The target is the probable endolytic peptidoglycan transglycosylase RlpA from bacteria.

Target sequence: MKKHKKIALTTFFALLLGIIPYSKAHKYAYATRPAPREAKMGVASWYSKESPGIKRTTANNEIFDDTSLTCAMWGVPFHQKLRITNLQNGRSIVVRVNDRGPHKRLVRKGRVVDLTKRAFASLGATKKGLIPVKVEFL

Starting binder sequence: QKFTEEDKKLLEEIASKLTDEEDRKAAEDMISKLSAEDGGISLSEYLRNPNAAAASMLIRAFEIDPRFLKMLNRLSQ

In silico complex, binder last:
């Protein structure tokens, strides 16, 4: 019992002191590629989980919060930061991937990302349910 | 990534399927500006000047032909 706690604390301290950071720093360098940024084009909409009986957790097990700056996207690691640009007006916002979607039927029609209501509204898309977007990986 | 003759033909095909006149004009404008014959502009340069007509056309084009999305994704790399 006491040995396991000491080993766990030592491992945590080793991570903080950078004893493991060589390989972790290497992984950070891979994950934080700067420029040129990858980009994907497509259509964005907003979504909610307010229907009765609908699970209110996101695919990565967070409580859905339509006031957060988060999104649903396929094929992207959870917690990935994205810059979403509304191509109609040039406004952009940064969101974090915490969910999966849009529905596959909509993906076939060019839907690339579903945003929370607040994120979608922040892009200036108050009257329309669909906007064309550029998605850049940060 | 370069706007190719194949890309131009695809965008022309899509333009012929757009029923809204303003959407067709926006598609023809995109073709004209991206054509490389005499030094056309890049997709990134084209998109830096956002406008409502182009936005409507893009949404319709994504719905009409899945190859359009693939073309734009390639051109935005």
């Amino acid at each position: 019992m006491k040995k396991h706690k000491k080993i766990a604390l030592t491992t945590f301290f080793a991570l903080l002191l950078g004893i493991i950071p060589y390989s972790k720093a290497h992984k950070y360098a891979y994950a934080t590629r700067p420029a040129p940024r990858e980009a994907k084009m497509g259509v964005a909409s907003w979504y909610s989980k307010e229907s009765p009986g609908i699970k209110r957790t996101t695919a990565n097990n967070e409580i859905f919060d339509d006031t957060s700056l988060t999104c649903a996207m396929w094929g992207v690691p959870f917690h990935q930061k994205l810059r979403i640009t509304n191509l109609q007006n040039g406004r952009s916002i940064v969101v974090r991937v915490n969910d999966r979607g849009p529905h596959k039927r909509l993906v076939r029609k060019g839907r690339v990302v579903d945003l929370t209501k607040r994120a979608f509204a922040s892009l200036g898309a108050t009257k329309k349910g669909l906007i064309p977007v550029k998605v850049e990986f940060l | 990534q370069k706007f190719t003759e194949e890309d131009k033909k695809l965008l022309e095909e899509i333009a012929s399927k757009l029923t809204d006149e303003e959407d067709r004009k926006a598609a023809e404008d995109m073709i004209s500006k991206l054509s490389a014959e005499d030094g056309g502009i890049s997709l990134s340069e084209y998109l830096r000047n956002p406008n409502a007509a182009a936005a409507s056309m893009l949404i319709r084009a994504f719905e009409i032909d899945p190859r359009f999305l693939k073309m734009l994704n390639r051109l935005s790399q």

All structures and binding effects described here are computational predictions, with no experimental measurement behind them.

## Variant 1: F62Y

F62Y, in binder helix 4, is predicted to impair binding severely. The original phenylalanine lies against target M41, G42 and V43, whereas the tyrosine variant cannot be placed reliably on the target. The added hydroxyl may be hard to accommodate in this version of the binder, although no contacts are available to confirm it. The starting design remains the baseline.

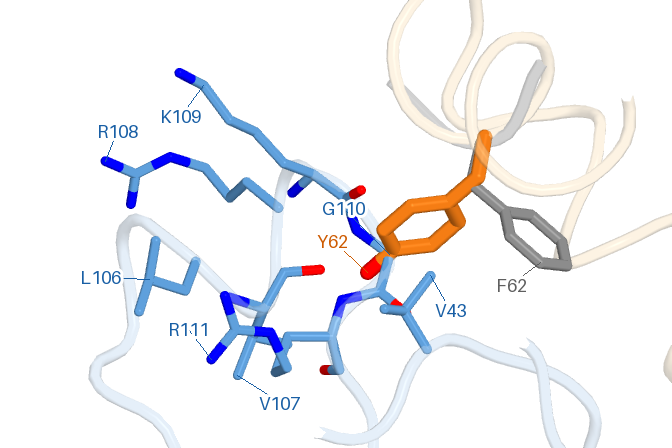
F62Y laid onto the earlier pose near target V43 and L106 to R111, with the old side chain gray, the new one orange and target residues blue. The close-ups each come from a single predicted structure, whose polar contacts are dashed; a bond that most other predictions lack is treated as absent in the text.

## Variant 2: A52G

A52G, also in helix 4, leaves predicted binding essentially unchanged. Alanine and glycine both only graze target Q88, which suggests that the methyl group contributes little. Binder I59 picks up a contact with target V43 without evident benefit, and the substitution is not kept.

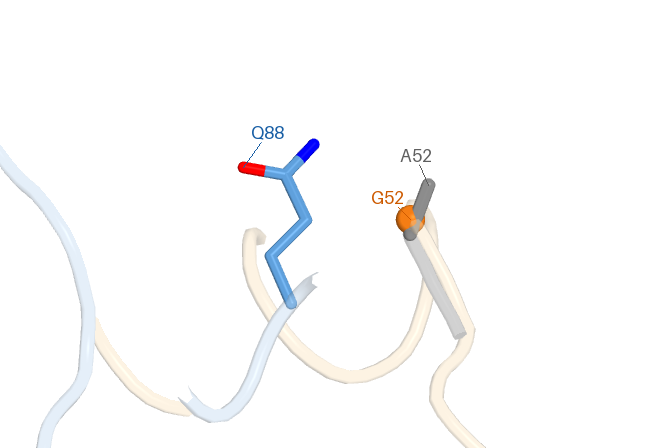
A52G beside target Q88.

## Variant 3: L58I, L69W and N73W

Combining L58I in helix 4 with L69W and N73W in helix 5 is computed to be strongly unfavorable. In the baseline, L58 rests on target P132, L69 touches target M41, and N73 hydrogen-bonds to the M41 backbone. The variant has no dependable binding geometry. Two indole rings may crowd the space around M41, but their effect cannot be separated from that of the isoleucine. The baseline stands.

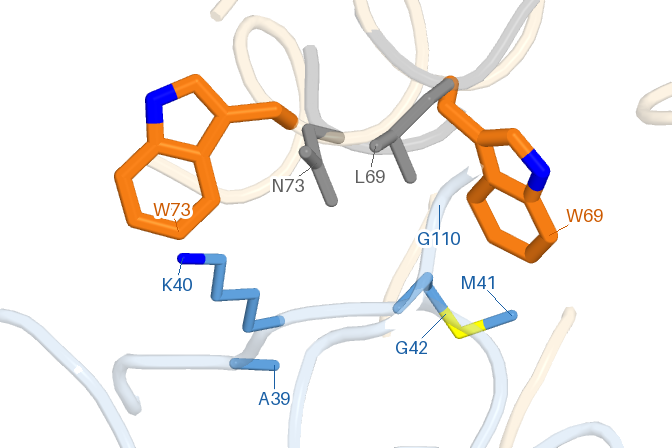
L69W and N73W with target A39 to G42 and G110.

## Variant 4: L47F, L58W and N73Y

With L47F in helix 3, L58W and N73Y, the binder comes out far behind in the prediction. Aromatic rings replace the leucine that meets target M41 and L87, the leucine on target P132, and the asparagine bonded to the target backbone. No credible complex emerges, and the set is dropped. Excess bulk is a plausible cause, though no single substitution can be blamed.

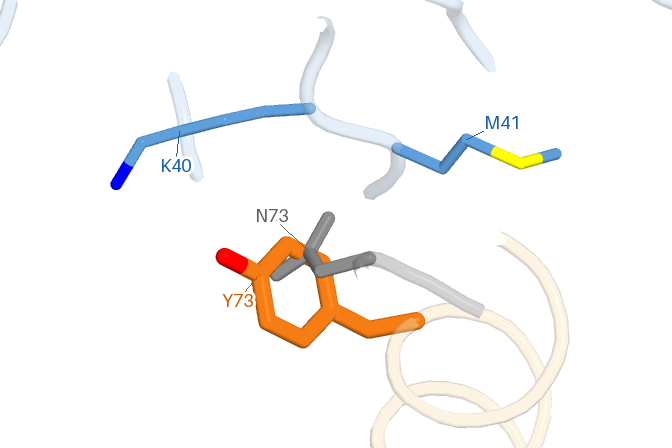
N73Y near target K40 and M41.

## Variant 5: L58R

On its own, L58R is predicted to impair binding greatly. Leucine offers a nonpolar surface to the ring of target P132; with arginine, the binder's placement becomes uncertain. A long, charged side chain is costly to withdraw from water and probably suits this hydrophobic contact poorly. L58 stays.

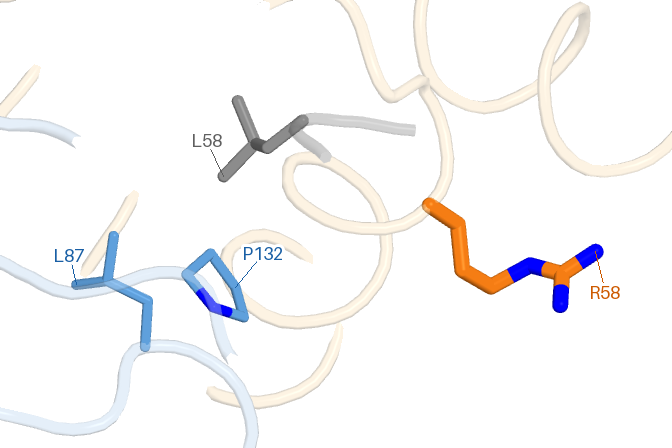
L58R laid onto the earlier pose, with target L87 and P132.

## Variant 6: A55Y

The helix 4 substitution A55Y is computed to be highly unfavorable. Alanine sits against target Q88 and P132. Tyrosine keeps these partners, reaches target L87 and hydrogen-bonds to its backbone. Further contacts appear between binder L69 and target G110 and between binder N73 and target K40, along with a hydrogen bond from binder Q77 to target E38.

However, binder L47, L58 and L69 lose their respective contacts with target L87, P132 and M41. The large ring seems to shift the binder, giving up hydrophobic packing that the new interactions do not repay. Alanine is retained.

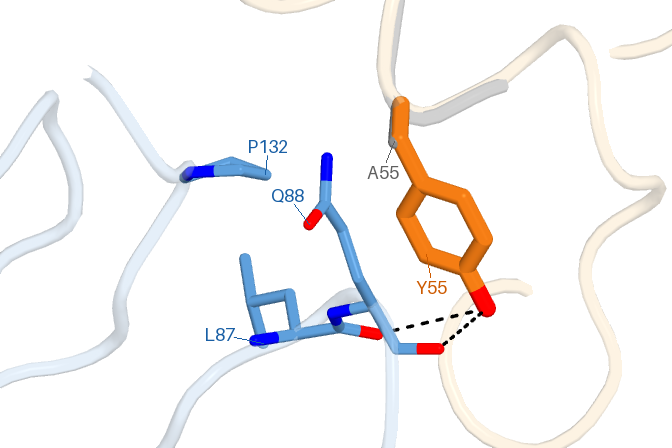
A55Y with target L87, Q88 and P132, the old binder laid onto the new pose.

## Variant 7: Q77N

Q77N, at the binder's C terminus, is predicted to improve binding. Glutamine scarcely reaches target E38, whereas asparagine settles against it and forms a hydrogen bond to the backbone of target A39. The same amide on a side chain one methylene shorter appears better placed to meet this target loop, and has less flexibility to lose. This variant becomes the baseline.

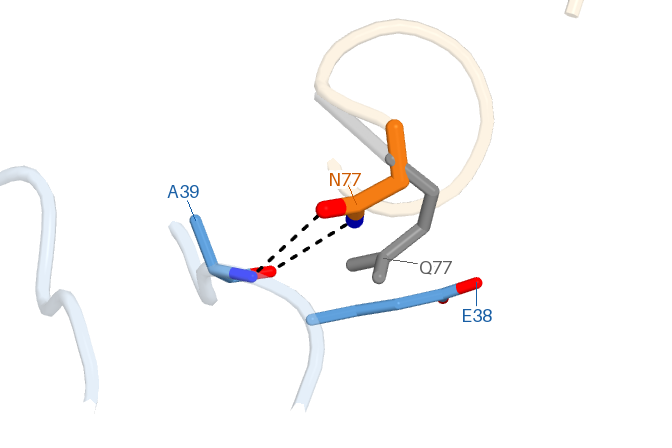
Q77N beside target E38 and A39.

## Variant 8: I59V

I59V in helix 4 comes out behind in the prediction. Isoleucine spans target L130, I131 and P132; valine holds I131 and P132 but falls short of L130. Since both side chains are nonpolar and beta-branched, the shorter reach is the likely cause. The baseline keeps I59.

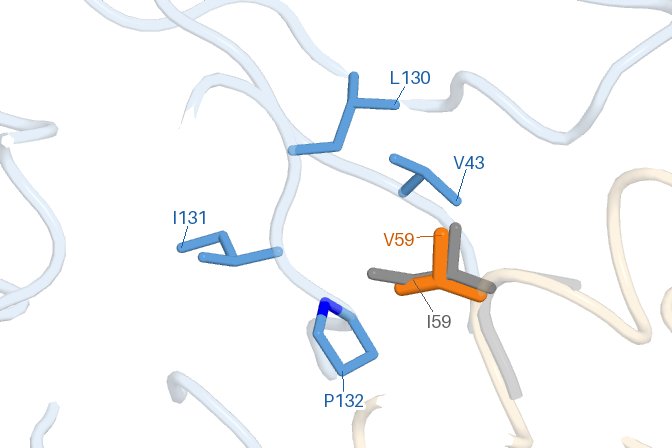
I59V with target V43, L130, I131 and P132.

## Variant 9: E63P

E63P in helix 4 is computed to be about neutral. Proline turns a glancing contact with target K109 into closer packing, and binder I59 gains target V43. These gains may be offset by the loss of a negative charge near the lysine, or by proline's poor fit to a helix. The substitution is not adopted.

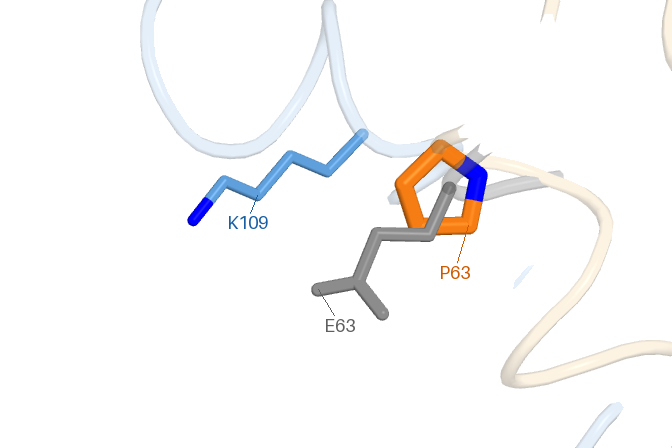
E63P next to target K109.

## Variant 10: L47E

L47E is predicted to impair binding. In the current baseline, leucine touches target M41. Glutamate preserves that contact, adds target L87 and forms a salt bridge with target K134, while binder S76 loses its contact with M41. The ion pair may not cover the cost of placing a carboxylate beside nonpolar side chains. Leucine remains.

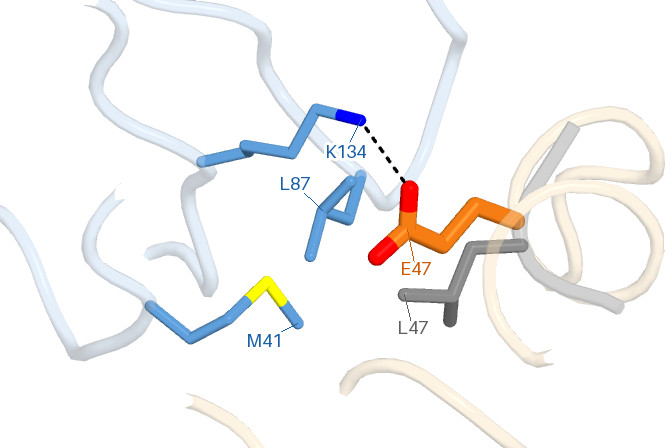
L47E with target M41, L87 and K134.

## Variant 11: N51Q, A55P and N73F

The loop substitution N51Q, together with A55P and N73F, comes out far behind in the prediction. Binder N51 only brushes target L87 and Q88, but A55 lies against target Q88 and P132, and N73 bonds to the target M41 backbone. The variant finds no convincing placement and is discarded. Proline could distort helix 4, and the phenylalanine side chain cannot replace the hydrogen bond, but neither effect is isolated.

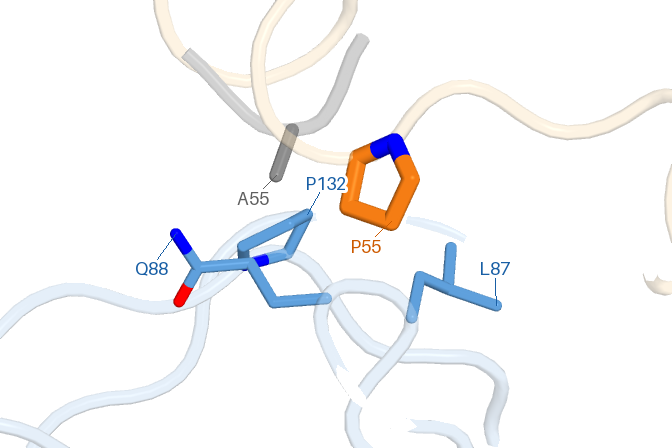
A55P near target L87, Q88 and P132.

## Variant 12: P50I

P50I, in the loop preceding helix 4, is computed to be favorable. The baseline proline contacts target N89 and G90, while isoleucine lies against target L87 instead. Pairing two aliphatic side chains plausibly buries nonpolar surface more effectively, and removing proline may also let the loop adjust. P50I joins Q77N in the baseline.

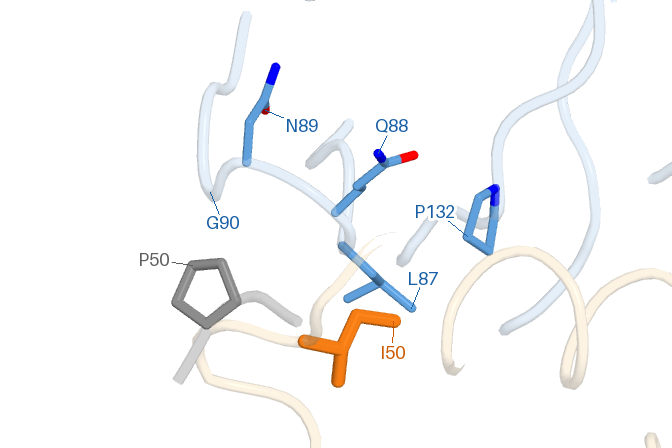
P50I with target L87 to G90 and P132.

## Variant 13: R48K, L69R and L72M

Together, R48K in helix 3 and L69R and L72M in helix 5 are predicted to improve binding. Position 48 has no persistent target contact before or after. Positions 69 and 72 both remain against target M41, the arginine presumably using the aliphatic part of its side chain.

The new contacts arise elsewhere: binder I50 meets target Q88, binder F62 meets target M41, and binder N73 meets target K40. This suggests a closer overall fit, which cannot be credited to any one substitution. All three enter the baseline.

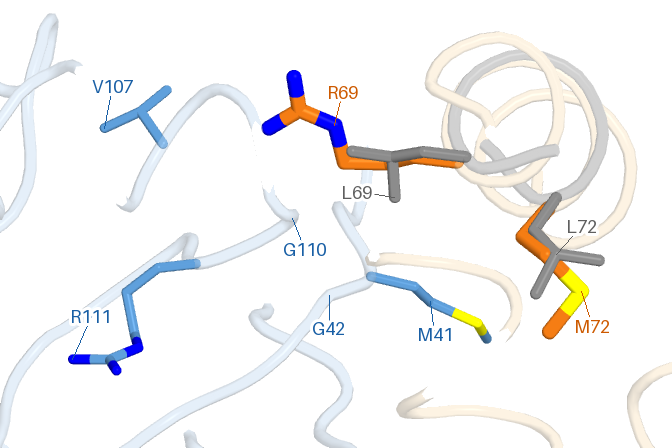
L69R and L72M with target M41, G42, V107, G110 and R111.

## Variant 14: F62Y

Made again on the current baseline, F62Y comes out about level in the prediction. Tyrosine keeps target G42 and V43, hydrogen-bonds to the G42 backbone and exchanges target M41 for G110. Meanwhile, binder L47, I59 and E63 lose their respective contacts with target M41, V43 and K109.

Gains and losses appear to cancel, and F62 stays. The contrast with variant 1 indicates that tolerance of the hydroxyl depends on the rest of the binder.

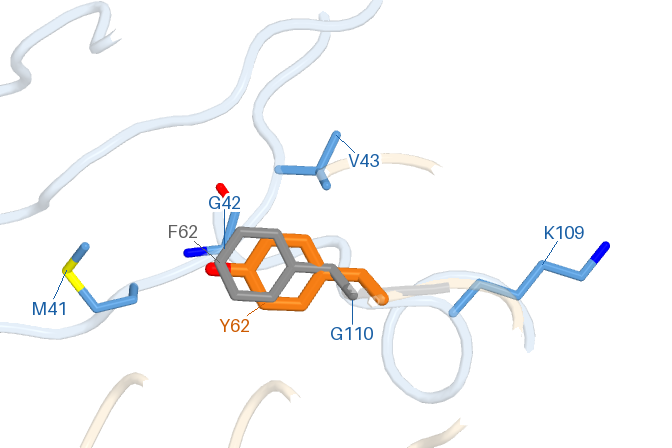
F62Y with target M41, G42, V43, K109 and G110.

## Variant 15: A55S

A55S has little effect on predicted binding. Serine preserves the contacts with target Q88 and P132 and adds a hydrogen bond to Q88, which may merely replace bonds to water. Taken with A55Y, the result suggests that small size matters more here than polarity. The baseline is unchanged.

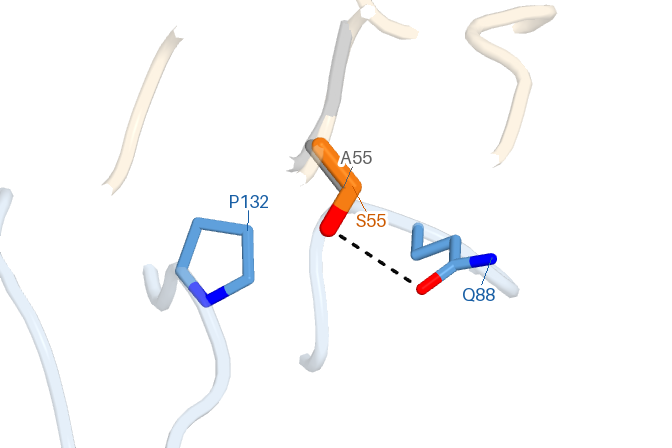
A55S beside target Q88 and P132.

## Variant 16: I50M, S76A and N77Q

The combination of I50M, S76A in helix 5 and N77Q is computed to be strongly unfavorable. M50 keeps target L87 but loses Q88, and A76 touches target M41 as serine does. Q77 retains its contact with target E38 and the hydrogen bond to the A39 backbone, but no longer packs against A39.

These modest changes do not fully explain so large a setback. Reversing the favorable Q77N may contribute, though its share is unknown. None of the substitutions is kept.

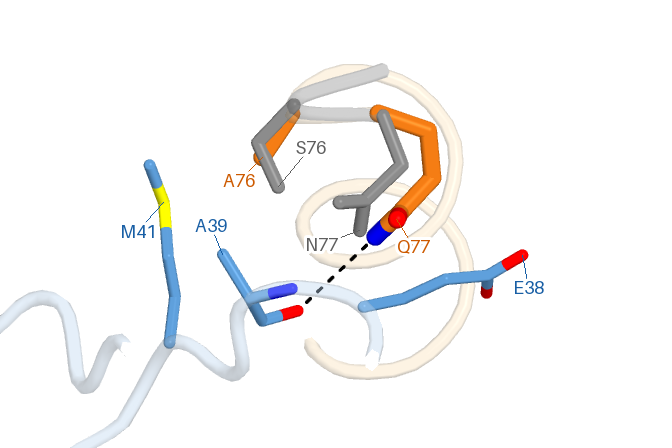
N77Q and S76A with target E38, A39 and M41.

## The resulting design

The best design overall is variant 13, which carries R48K, P50I, L69R, L72M and Q77N. It comes out far ahead of the starting binder in the prediction, and its interface is modelled with confidence.

Final binder sequence: QKFTEEDKKLLEEIASKLTDEEDRKAAEDMISKLSAEDGGISLSEYLKNINAAAASMLIRAFEIDPRFRKMMNRLSN

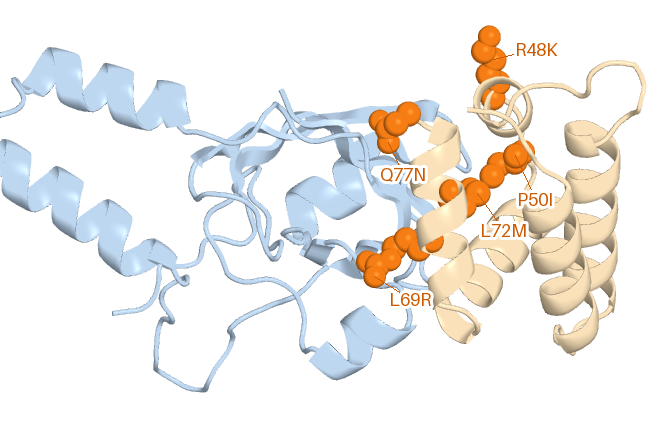
The whole final complex, with the target pale blue, the binder pale orange and the side chains that differ from the start as orange spheres.

## What RlpA wants from a binder

The predictions favor closely fitted, largely nonpolar packing around target M41 and P132. Binder L47, F62, R69, M72 and S76 surround M41, while A55, L58 and I59 cover P132. Position 55 does best with a small side chain, alanine or serine, and position 59 with isoleucine, which reaches target L130. Leucine is preferred to the charged replacements tried at 47 and 58. Phenylalanine is the safer choice at 62, and isoleucine at 50 supplies an aliphatic partner for target L87.

Among polar contacts, the predictions favor short amides directed at the target backbone: binder N77 at A39 and probably N73 at M41, although N73 is only ever replaced alongside other residues.

They argue against a bulky ring at 55 and against introducing several aromatic residues at once around target M41 and P132. Charge depends on location, since arginine is accommodated at 69. An added hydrogen bond or salt bridge does not by itself ensure better predicted binding, particularly when existing packing is lost in exchange.